A nanobody against a Bacteroidota carboxypeptidase regulatory-like domain

A lone methionine lies on a strand in this binding site, with a glutamate two places before it and an isoleucine two places after. It belongs to the target, a carboxypeptidase regulatory-like domain-containing protein from Bacteroidota, and the binder was a nanobody. None of these designs was made or assayed, and every structure and outcome was computed.

Target sequence: MRKMRTLTIILTLATLATFTSCDCVQNVTGTVIDEQTEQPIQNAHVQKENKENDQADTDDKGNFEIMSISGGIFGCPPMTIIVSKEGYESKTLEIDNAQHETIKLQKIE

Starting nanobody: QVQLVESGGGLVQVGGSLRLSCVVSGSFSSLNVLGWYRQAPGKRREMVADIINTGYANYAGSVKGRFTISRDNAKKTSYLQMNNVKPEDTGVYYCRLLTLDSYWGQGTQVTVSS

Here is the predicted structure of the unmutated complex.
């Protein structure tokens, strides 16, 4: 049973290291378009879920960029965003860092 | 204890320029975002510009090409240079320090007159 105690100590040290959090900048980009026409949607509101001030509005090409800060155990986590525009159904999705996402909104009919 | 103090607000004519400053005191993470937000009466507070500690900046579409955010990390200060101001730029301007938490200044009034 002495070998199991040594293995337990090593496993405990490894698991402690995996719980060390590092703050990171979340930087998420995307393009918001009308699902049917594929035209860009200007002035769509994009915000981080549960952090309304981590926000952006889309430009005339439908592009946005949001910066936030998060803690993470295994690198910088994806950001959950809410995309909204009057006359469109709101959409909630996760976006990974370093990827440009095209987000399609459906018009309310 | 983190405190943010805005300065440089006031009255400015349409097409004019104004420079806002925000001095941050206290101890905070070197990994941070400094930002400027504004709120007009009856409107939600909106992001104007922000800049991470490394100098990468982002702007609202309505101010791109007219406003410039910058920061001096040694002075713990962010600046918002407002050029070619328009009536819709009128509002209370707040600076923000974003770490894992958010810290806000008390705001400075900017009024654009014709």

Numbering is sequential along each chain and follows no antibody scheme. In the starting model, the binder's CDR2 covered that methionine, target Met67, and hydrogen-bonded to target Glu65. CDR1 and CDR3 met around target Ile69, while framework residues reached target His45, Asn53 and Gln55. A script chose the swaps, all in the binder, and each variant was compared with its parent, the best design up to then.

The variant p.Tyr56Phe/p.Thr99Phe/p.Leu100Trp underperformed badly in silico, with no reliable placement on the target. In the parent, binder Tyr56 had hydrogen-bonded to target Glu65, which phenylalanine's side chain cannot do. Binder Thr99 had grazed target Ile69, and Leu100 had rested against target Asp23, Ile69 and Ser70, so new rings may also have crowded that corner.

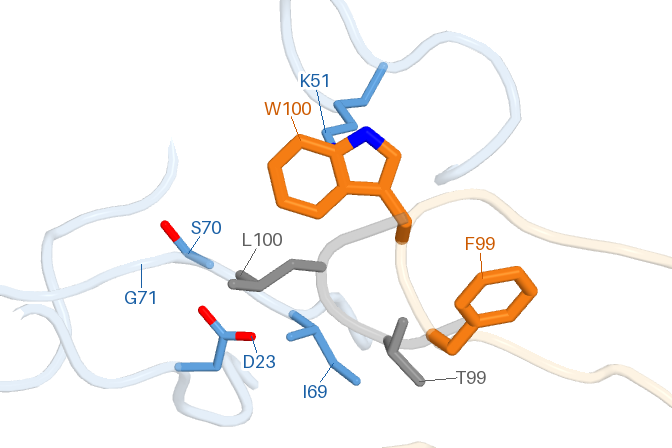
The swaps p.Thr99Phe/p.Leu100Trp near target Asp23, Ile69 and Ser70, with old side chains gray, new ones orange and target residues blue. Only one of the repeated predictions is pictured each time, with dashes for its possible hydrogen bonds; some don't hold up in repeat predictions, and the text doesn't count them.

Next, p.Thr54Glu/p.Ala57Thr/p.Asp101Glu was expected to hurt binding. None of these positions touched the target consistently, before or after. Binder Tyr37 stopped packing against target Asn53, but the contacts offered no clear explanation.

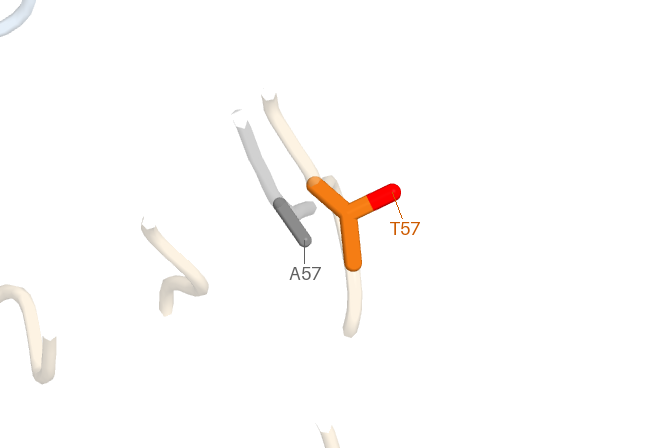
The swap p.Ala57Thr, with no target residue near enough to draw.

With p.Asn53Tyr/p.Asp101Gly/p.Ser102Gly, predicted binding was severely impaired. The original residues had no stable target contacts, and neither did the glycines. The new binder Tyr53 lay against target His45, but the nanobody had docked differently. Adjacent glycines may have loosened CDR3, or the ring may have favored the new arrangement.

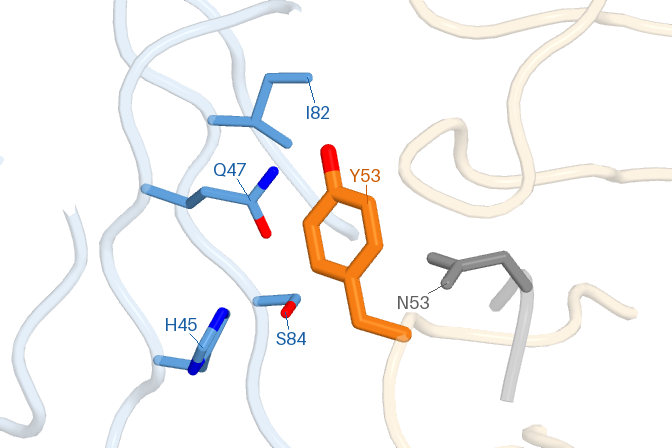
The swap p.Asn53Tyr near target His45, Gln47 and Ile82, with the old binder laid onto the new pose.

The combination p.Asp50Lys/p.Tyr56Asn/p.Leu100Phe was predicted to be highly damaging, and no trustworthy complex emerged. It reversed the charge at binder position 50, next to target Met67, and removed the ring that had covered target Glu65 and Met67. It also enlarged binder Leu100 beside target Ile69. Any of these could have been responsible.

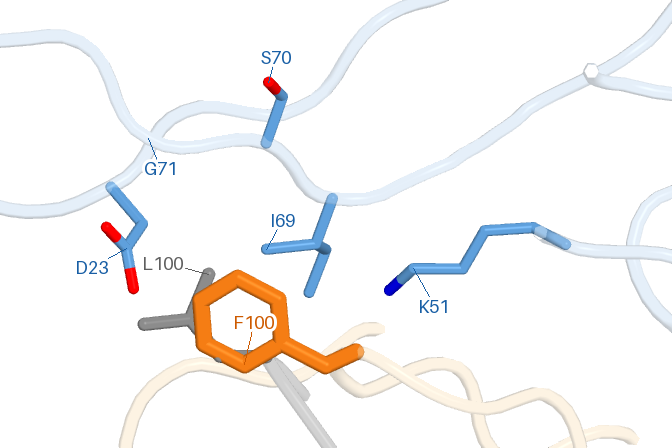
The swap p.Leu100Phe near target Asp23, Ile69 and Ser70.

For p.Val33Ile/p.Tyr56Leu/p.Leu98Phe, the modelled result was far below the parent, with the docking unresolved. Binder Val33 and Leu98 had both leaned on target Ile69, and enlarging them together may have overfilled that space. Leucine at binder position 56 also had no way to hydrogen-bond to target Glu65.

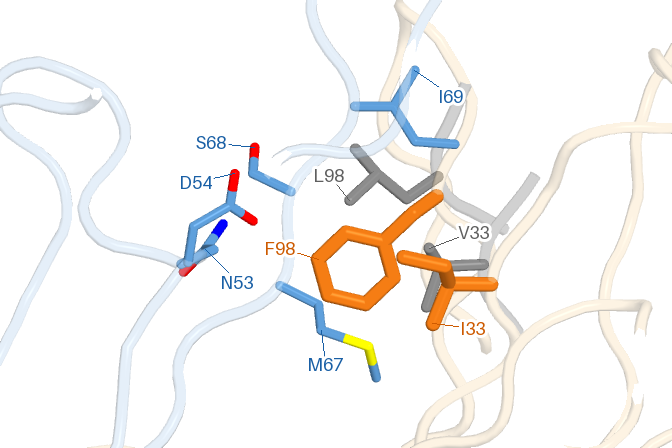
The swaps p.Val33Ile/p.Leu98Phe near target Met67, Ser68 and Ile69.

The variant p.Asp50Glu/p.Leu98Glu outperformed the parent in silico and replaced it. Binder Leu98 had simply packed against target Ser68 and Ile69. Glu98 kept that packing and added a salt bridge to target Lys51, plus hydrogen bonds to Ser68 and the Ile69 backbone. Glutamate suits such a mixed surface, since its carbon stem can pack while its tip takes polar partners.

Binder Glu50 lay against target Met67, as aspartate had. There were apparent costs: Glu98 sat near the like-charged target Asp54, binder Lys64 lost its salt bridge to target Asp59, and binder Tyr37 lost its packing on target Asn53. The new bonds made Glu98 the likelier contributor, though the swaps were not tried separately.

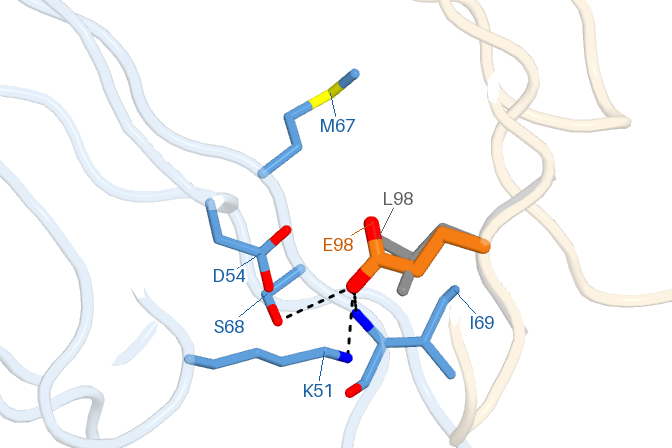
The swap p.Leu98Glu among target Lys51, Asp54, Ser68 and Ile69.

Then p.Asn32His/p.Val33Pro/p.Leu100Lys was predicted to impair binding sharply. All three original residues had been at or near target Ile69, and the nanobody now settled elsewhere. His32 hydrogen-bonded to target Glu49, Pro33 met target Ile82 and Ser90, and Lys100 paired with target Glu94. Losing the nonpolar cover over Ile69 may have released the original pose.

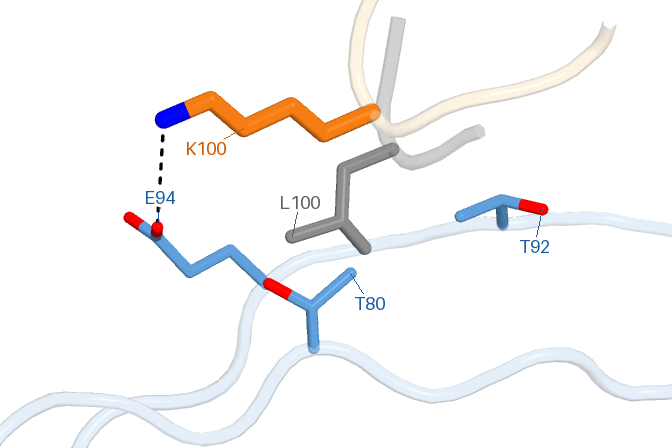
The swap p.Leu100Lys near target Thr80, Thr92 and Glu94, with the old binder laid onto the new pose.

The pair p.Arg96Gly/p.Thr99Lys was expected to hurt greatly and gave no dependable docking. Binder Arg96 had formed a salt bridge with target Asp54 and a hydrogen bond to the backbone of target Asn53, neither of which glycine could reproduce. Lysine, replacing a marginal threonine contact, may also have been repelled by target Lys51.

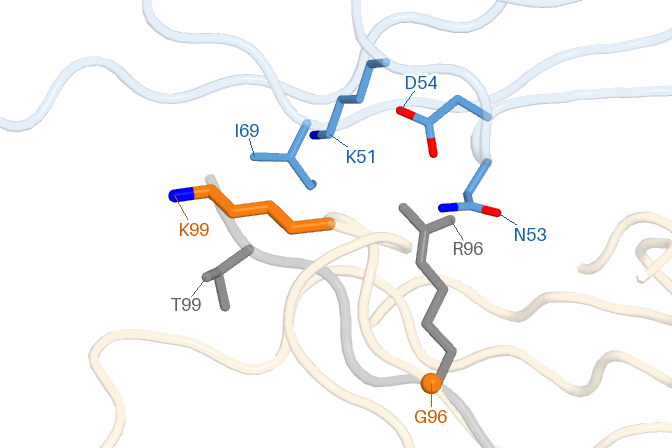
The swaps p.Arg96Gly/p.Thr99Lys near target Lys51, Asn53 and Asp54, with the variant laid onto the parent's pose.

A large drop in predicted binding followed p.Val33Phe/p.Ile51Ser. Binder Phe33 spread beyond valine's contact with target Ile69 to reach Met67 and Ser68, but binder Leu31 came away from target Asp23, Cys24 and Val25. The ring may have displaced CDR1. Alternatively, serine, which lost isoleucine's faint contact with target Met67, may have supported CDR2 poorly.

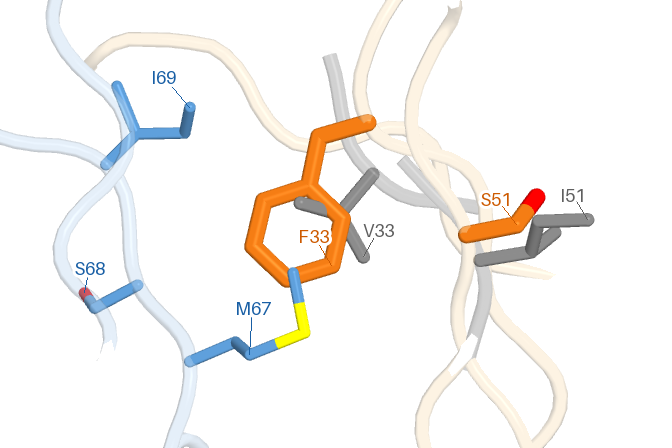
The swaps p.Val33Phe/p.Ile51Ser near target Met67, Ser68 and Ile69.

The set p.Leu31Val/p.Glu50Asp/p.Ser102Asp was predicted to improve binding and became the parent, with Glu98 retained. Binder Val31 stayed on target Asp23 and Cys24 but no longer reached Val25, and the restored Asp50 only brushed target Met67. Binder Asp102 came just within reach of target Lys51 and Asn53, where serine had made no lasting contact. A negative charge near that lysine may have helped, but the contacts did not clearly account for the gain.

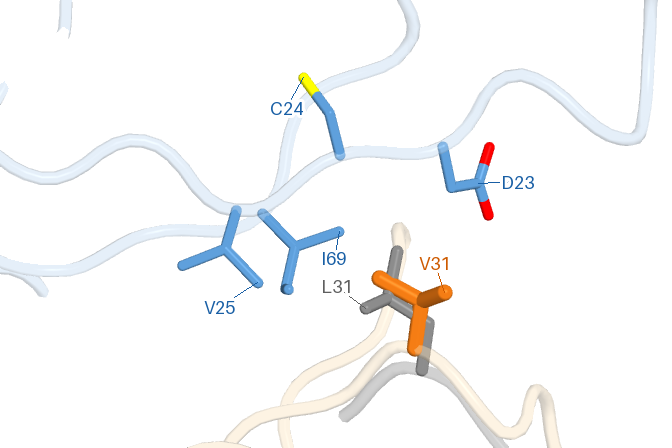
The swap p.Leu31Val near target Asp23, Cys24 and Val25.

In silico, p.Arg96Trp/p.Glu98Tyr/p.Asp102Asn underperformed by a wide margin, and its position on the target was uncertain. Rings replaced the binder residues that had formed salt bridges with target Asp54 and Lys51, while the nearby Asp102 became neutral. This charged patch was probably a poor home for bulky, uncharged side chains.

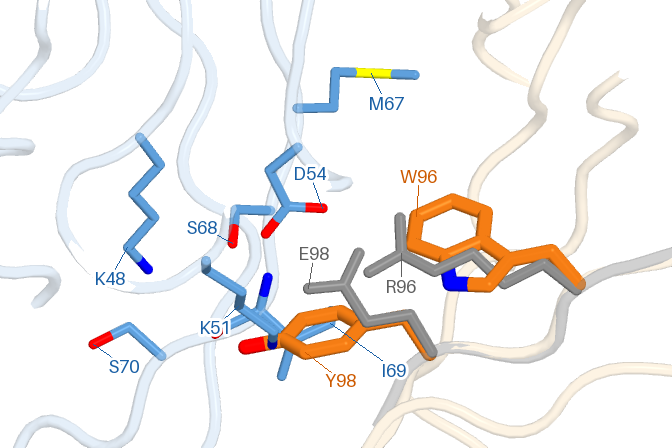
The swaps p.Arg96Trp/p.Glu98Tyr near target Lys51, Asp54 and Ser68, with the variant laid onto the parent's pose.

The variant p.Tyr56Ala/p.Glu98Asp/p.Asp102His was predicted to be very damaging, leaving no credible complex. Alanine removed the ring and hydroxyl that had engaged target Glu65 and Met67. Aspartate kept the charge at binder position 98 but may have been too short to span target Lys51 and Ser68, and histidine took away the other acid near Lys51.

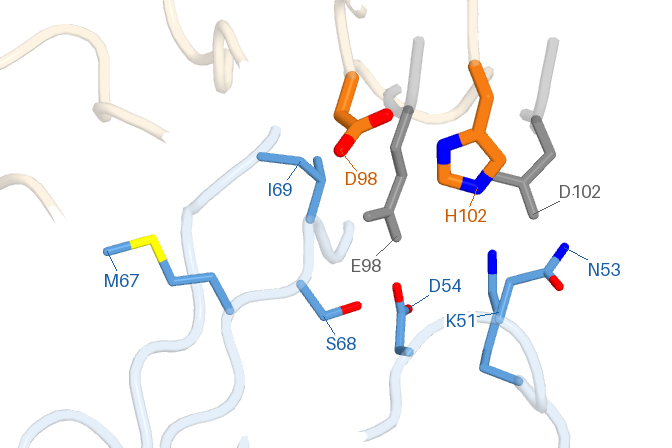
The swaps p.Glu98Asp/p.Asp102His near target Lys51, Asn53 and Ser68.

With p.Ile51Phe/p.Asn53Gln/p.Thr99Val, binding was expected to suffer heavily, and no placement was convincing. The parent's contacts explained little, since binder Ile51 had only skimmed target Met67, binder Asn53 target Val25, and binder Thr99 target Lys51 and Ile69. Position 51 usually faces a nanobody's core, so a ring there might have distorted CDR2.

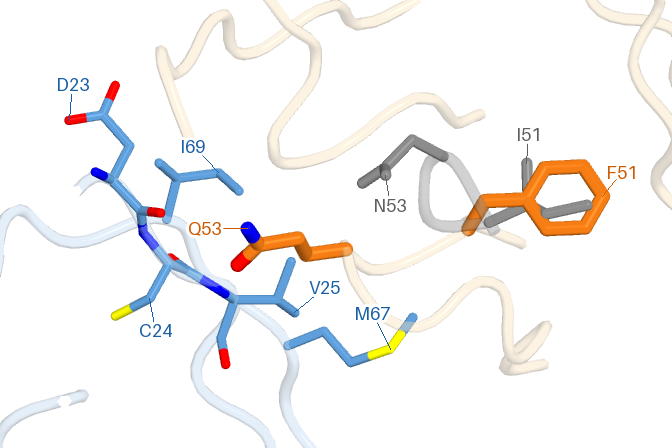
The swaps p.Ile51Phe/p.Asn53Gln near target Val25 and Met67, with the variant laid onto the parent's pose.

The pair p.Ile51Pro/p.Tyr56Phe fell far short of the parent in silico, without a well-defined complex. Phenylalanine lacked the hydroxyl for target Glu65. Proline replaced a residue with little target contact, but it cannot donate a backbone hydrogen bond and could have disrupted the strand leading into CDR2.

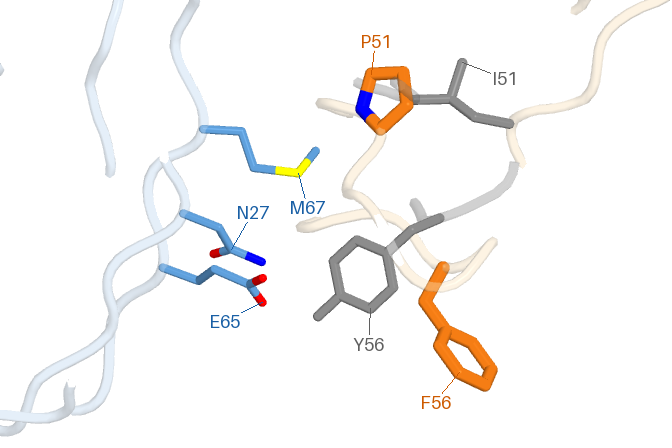
The swaps p.Ile51Pro/p.Tyr56Phe near target Asn27, Glu65 and Met67, with the variant laid onto the parent's pose.

Next, p.Ile52Lys/p.Arg96Ser/p.Leu100Asn was predicted to impair binding severely and could not be docked with confidence. Lysine put a charge where binder Ile52 had nestled against the nonpolar target Val25 and Met67. Serine gave up the salt bridge to target Asp54, and asparagine replaced the leucine lying on target Asp23 and Ser70.

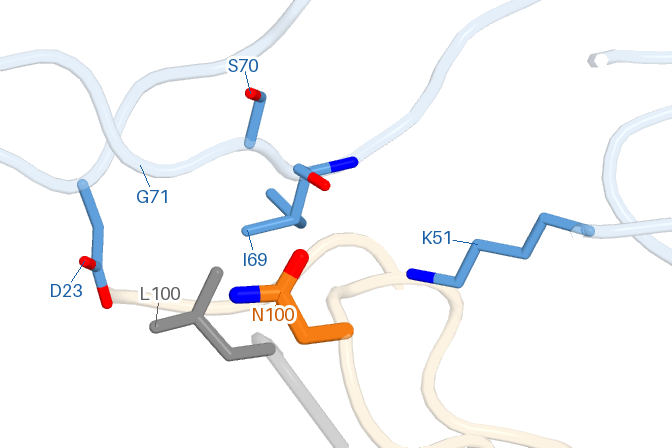
The swap p.Leu100Asn near target Asp23, Ile69 and Ser70, with the variant laid onto the parent's pose.

The combination p.Val33Ile/p.Leu34Met/p.Asn53Ser was predicted to be advantageous and was carried forward. Binder Ile33 extended valine's contact with target Ile69 to Met67 and Ser68, adding nonpolar surface with just one more carbon. Binder position 34 stayed clear of the target, and Ser53 dropped asparagine's slight touch on target Val25. Ile33 was the most visible change, though not an isolated one. Its earlier poor showing came alongside Leu56 and Phe98, suggesting that its company mattered.

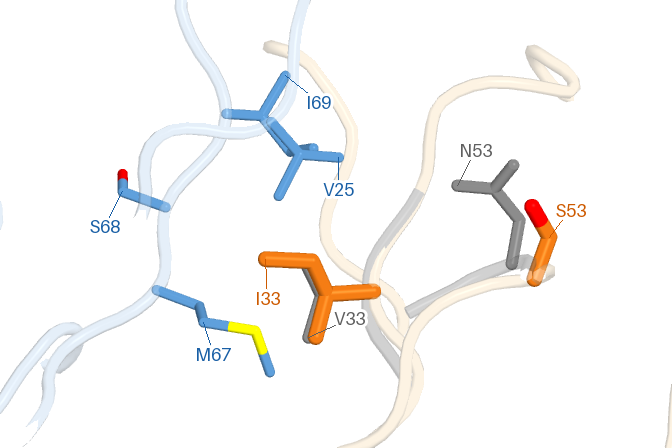
The swaps p.Val33Ile/p.Asn53Ser near target Val25, Met67, Ser68 and Ile69.

The variant p.Asp50Glu/p.Ile52Phe/p.Leu100Lys was expected to hurt considerably. Binder Glu50 and Asn58 gained packing on target Met67, and Phe52 kept isoleucine's partners, target Val25 and Met67. Lys100 formed a salt bridge with target Asp23 but left Ile69 and Ser70, while binder Tyr37 lost the packing on target Asn53 that it had in the parent. An exposed salt bridge may have been poor compensation for leucine's nonpolar contact, although the other swaps could share the blame.

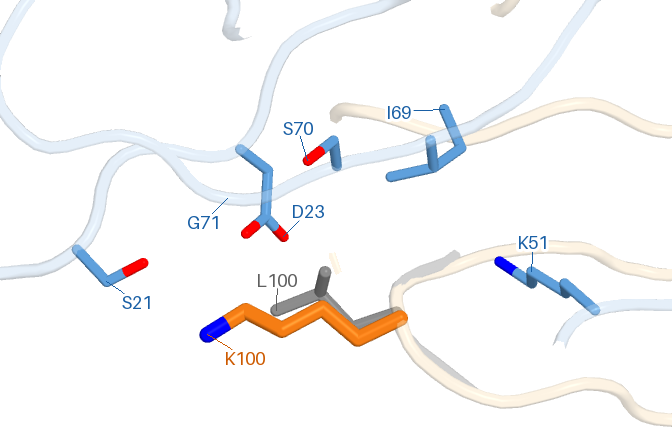
The swap p.Leu100Lys near target Asp23, Ile69 and Ser70.

The best design overall carried p.Leu31Val/p.Val33Ile/p.Leu34Met/p.Asn53Ser/p.Leu98Glu/p.Ser102Asp relative to the start. It far outperformed the starting nanobody in silico, and its interface was predicted with confidence.

Final nanobody: QVQLVESGGGLVQVGGSLRLSCVVSGSFSSVNIMGWYRQAPGKRREMVADIISTGYANYAGSVKGRFTISRDNAKKTSYLQMNNVKPEDTGVYYCRLETLDDYWGQGTQVTVSS

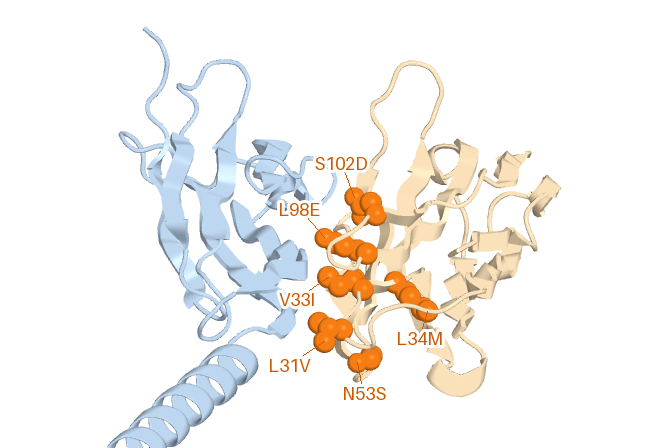
The final complex, with the target pale blue, the binder pale orange and side chains that differ from the start shown as orange spheres.

Along target Val25, Met67 and Ile69, the predictions favored medium-sized aliphatic side chains: binder Ile33, Ile52 and Leu100, with Val31 on neighboring target Asp23 and Cys24. At the polar patch they favored long, complementary charges, with binder Arg96 meeting target Asp54 and binder Glu98 meeting target Lys51 and Ser68. Target Glu65 was served by binder Tyr56, with its ring and hydroxyl, and by binder Asn58. The framework completed the modelled interface, with Tyr37 and Trp104 on target Asn53, Arg44 on target His45 and Asp57, and the Arg45 backbone on target Gln55.

The predictions disfavored variants that put rings at binder positions 33, 52, 98 or 100, placed lysine at 52 or 100, or replaced Ile51, Tyr56 or Arg96. Because swaps always came in groups, these remain patterns and do not establish the effect of any single residue. Overall, the models favored snug nonpolar packing without extra bulk, bordered by charges long enough to reach their partners.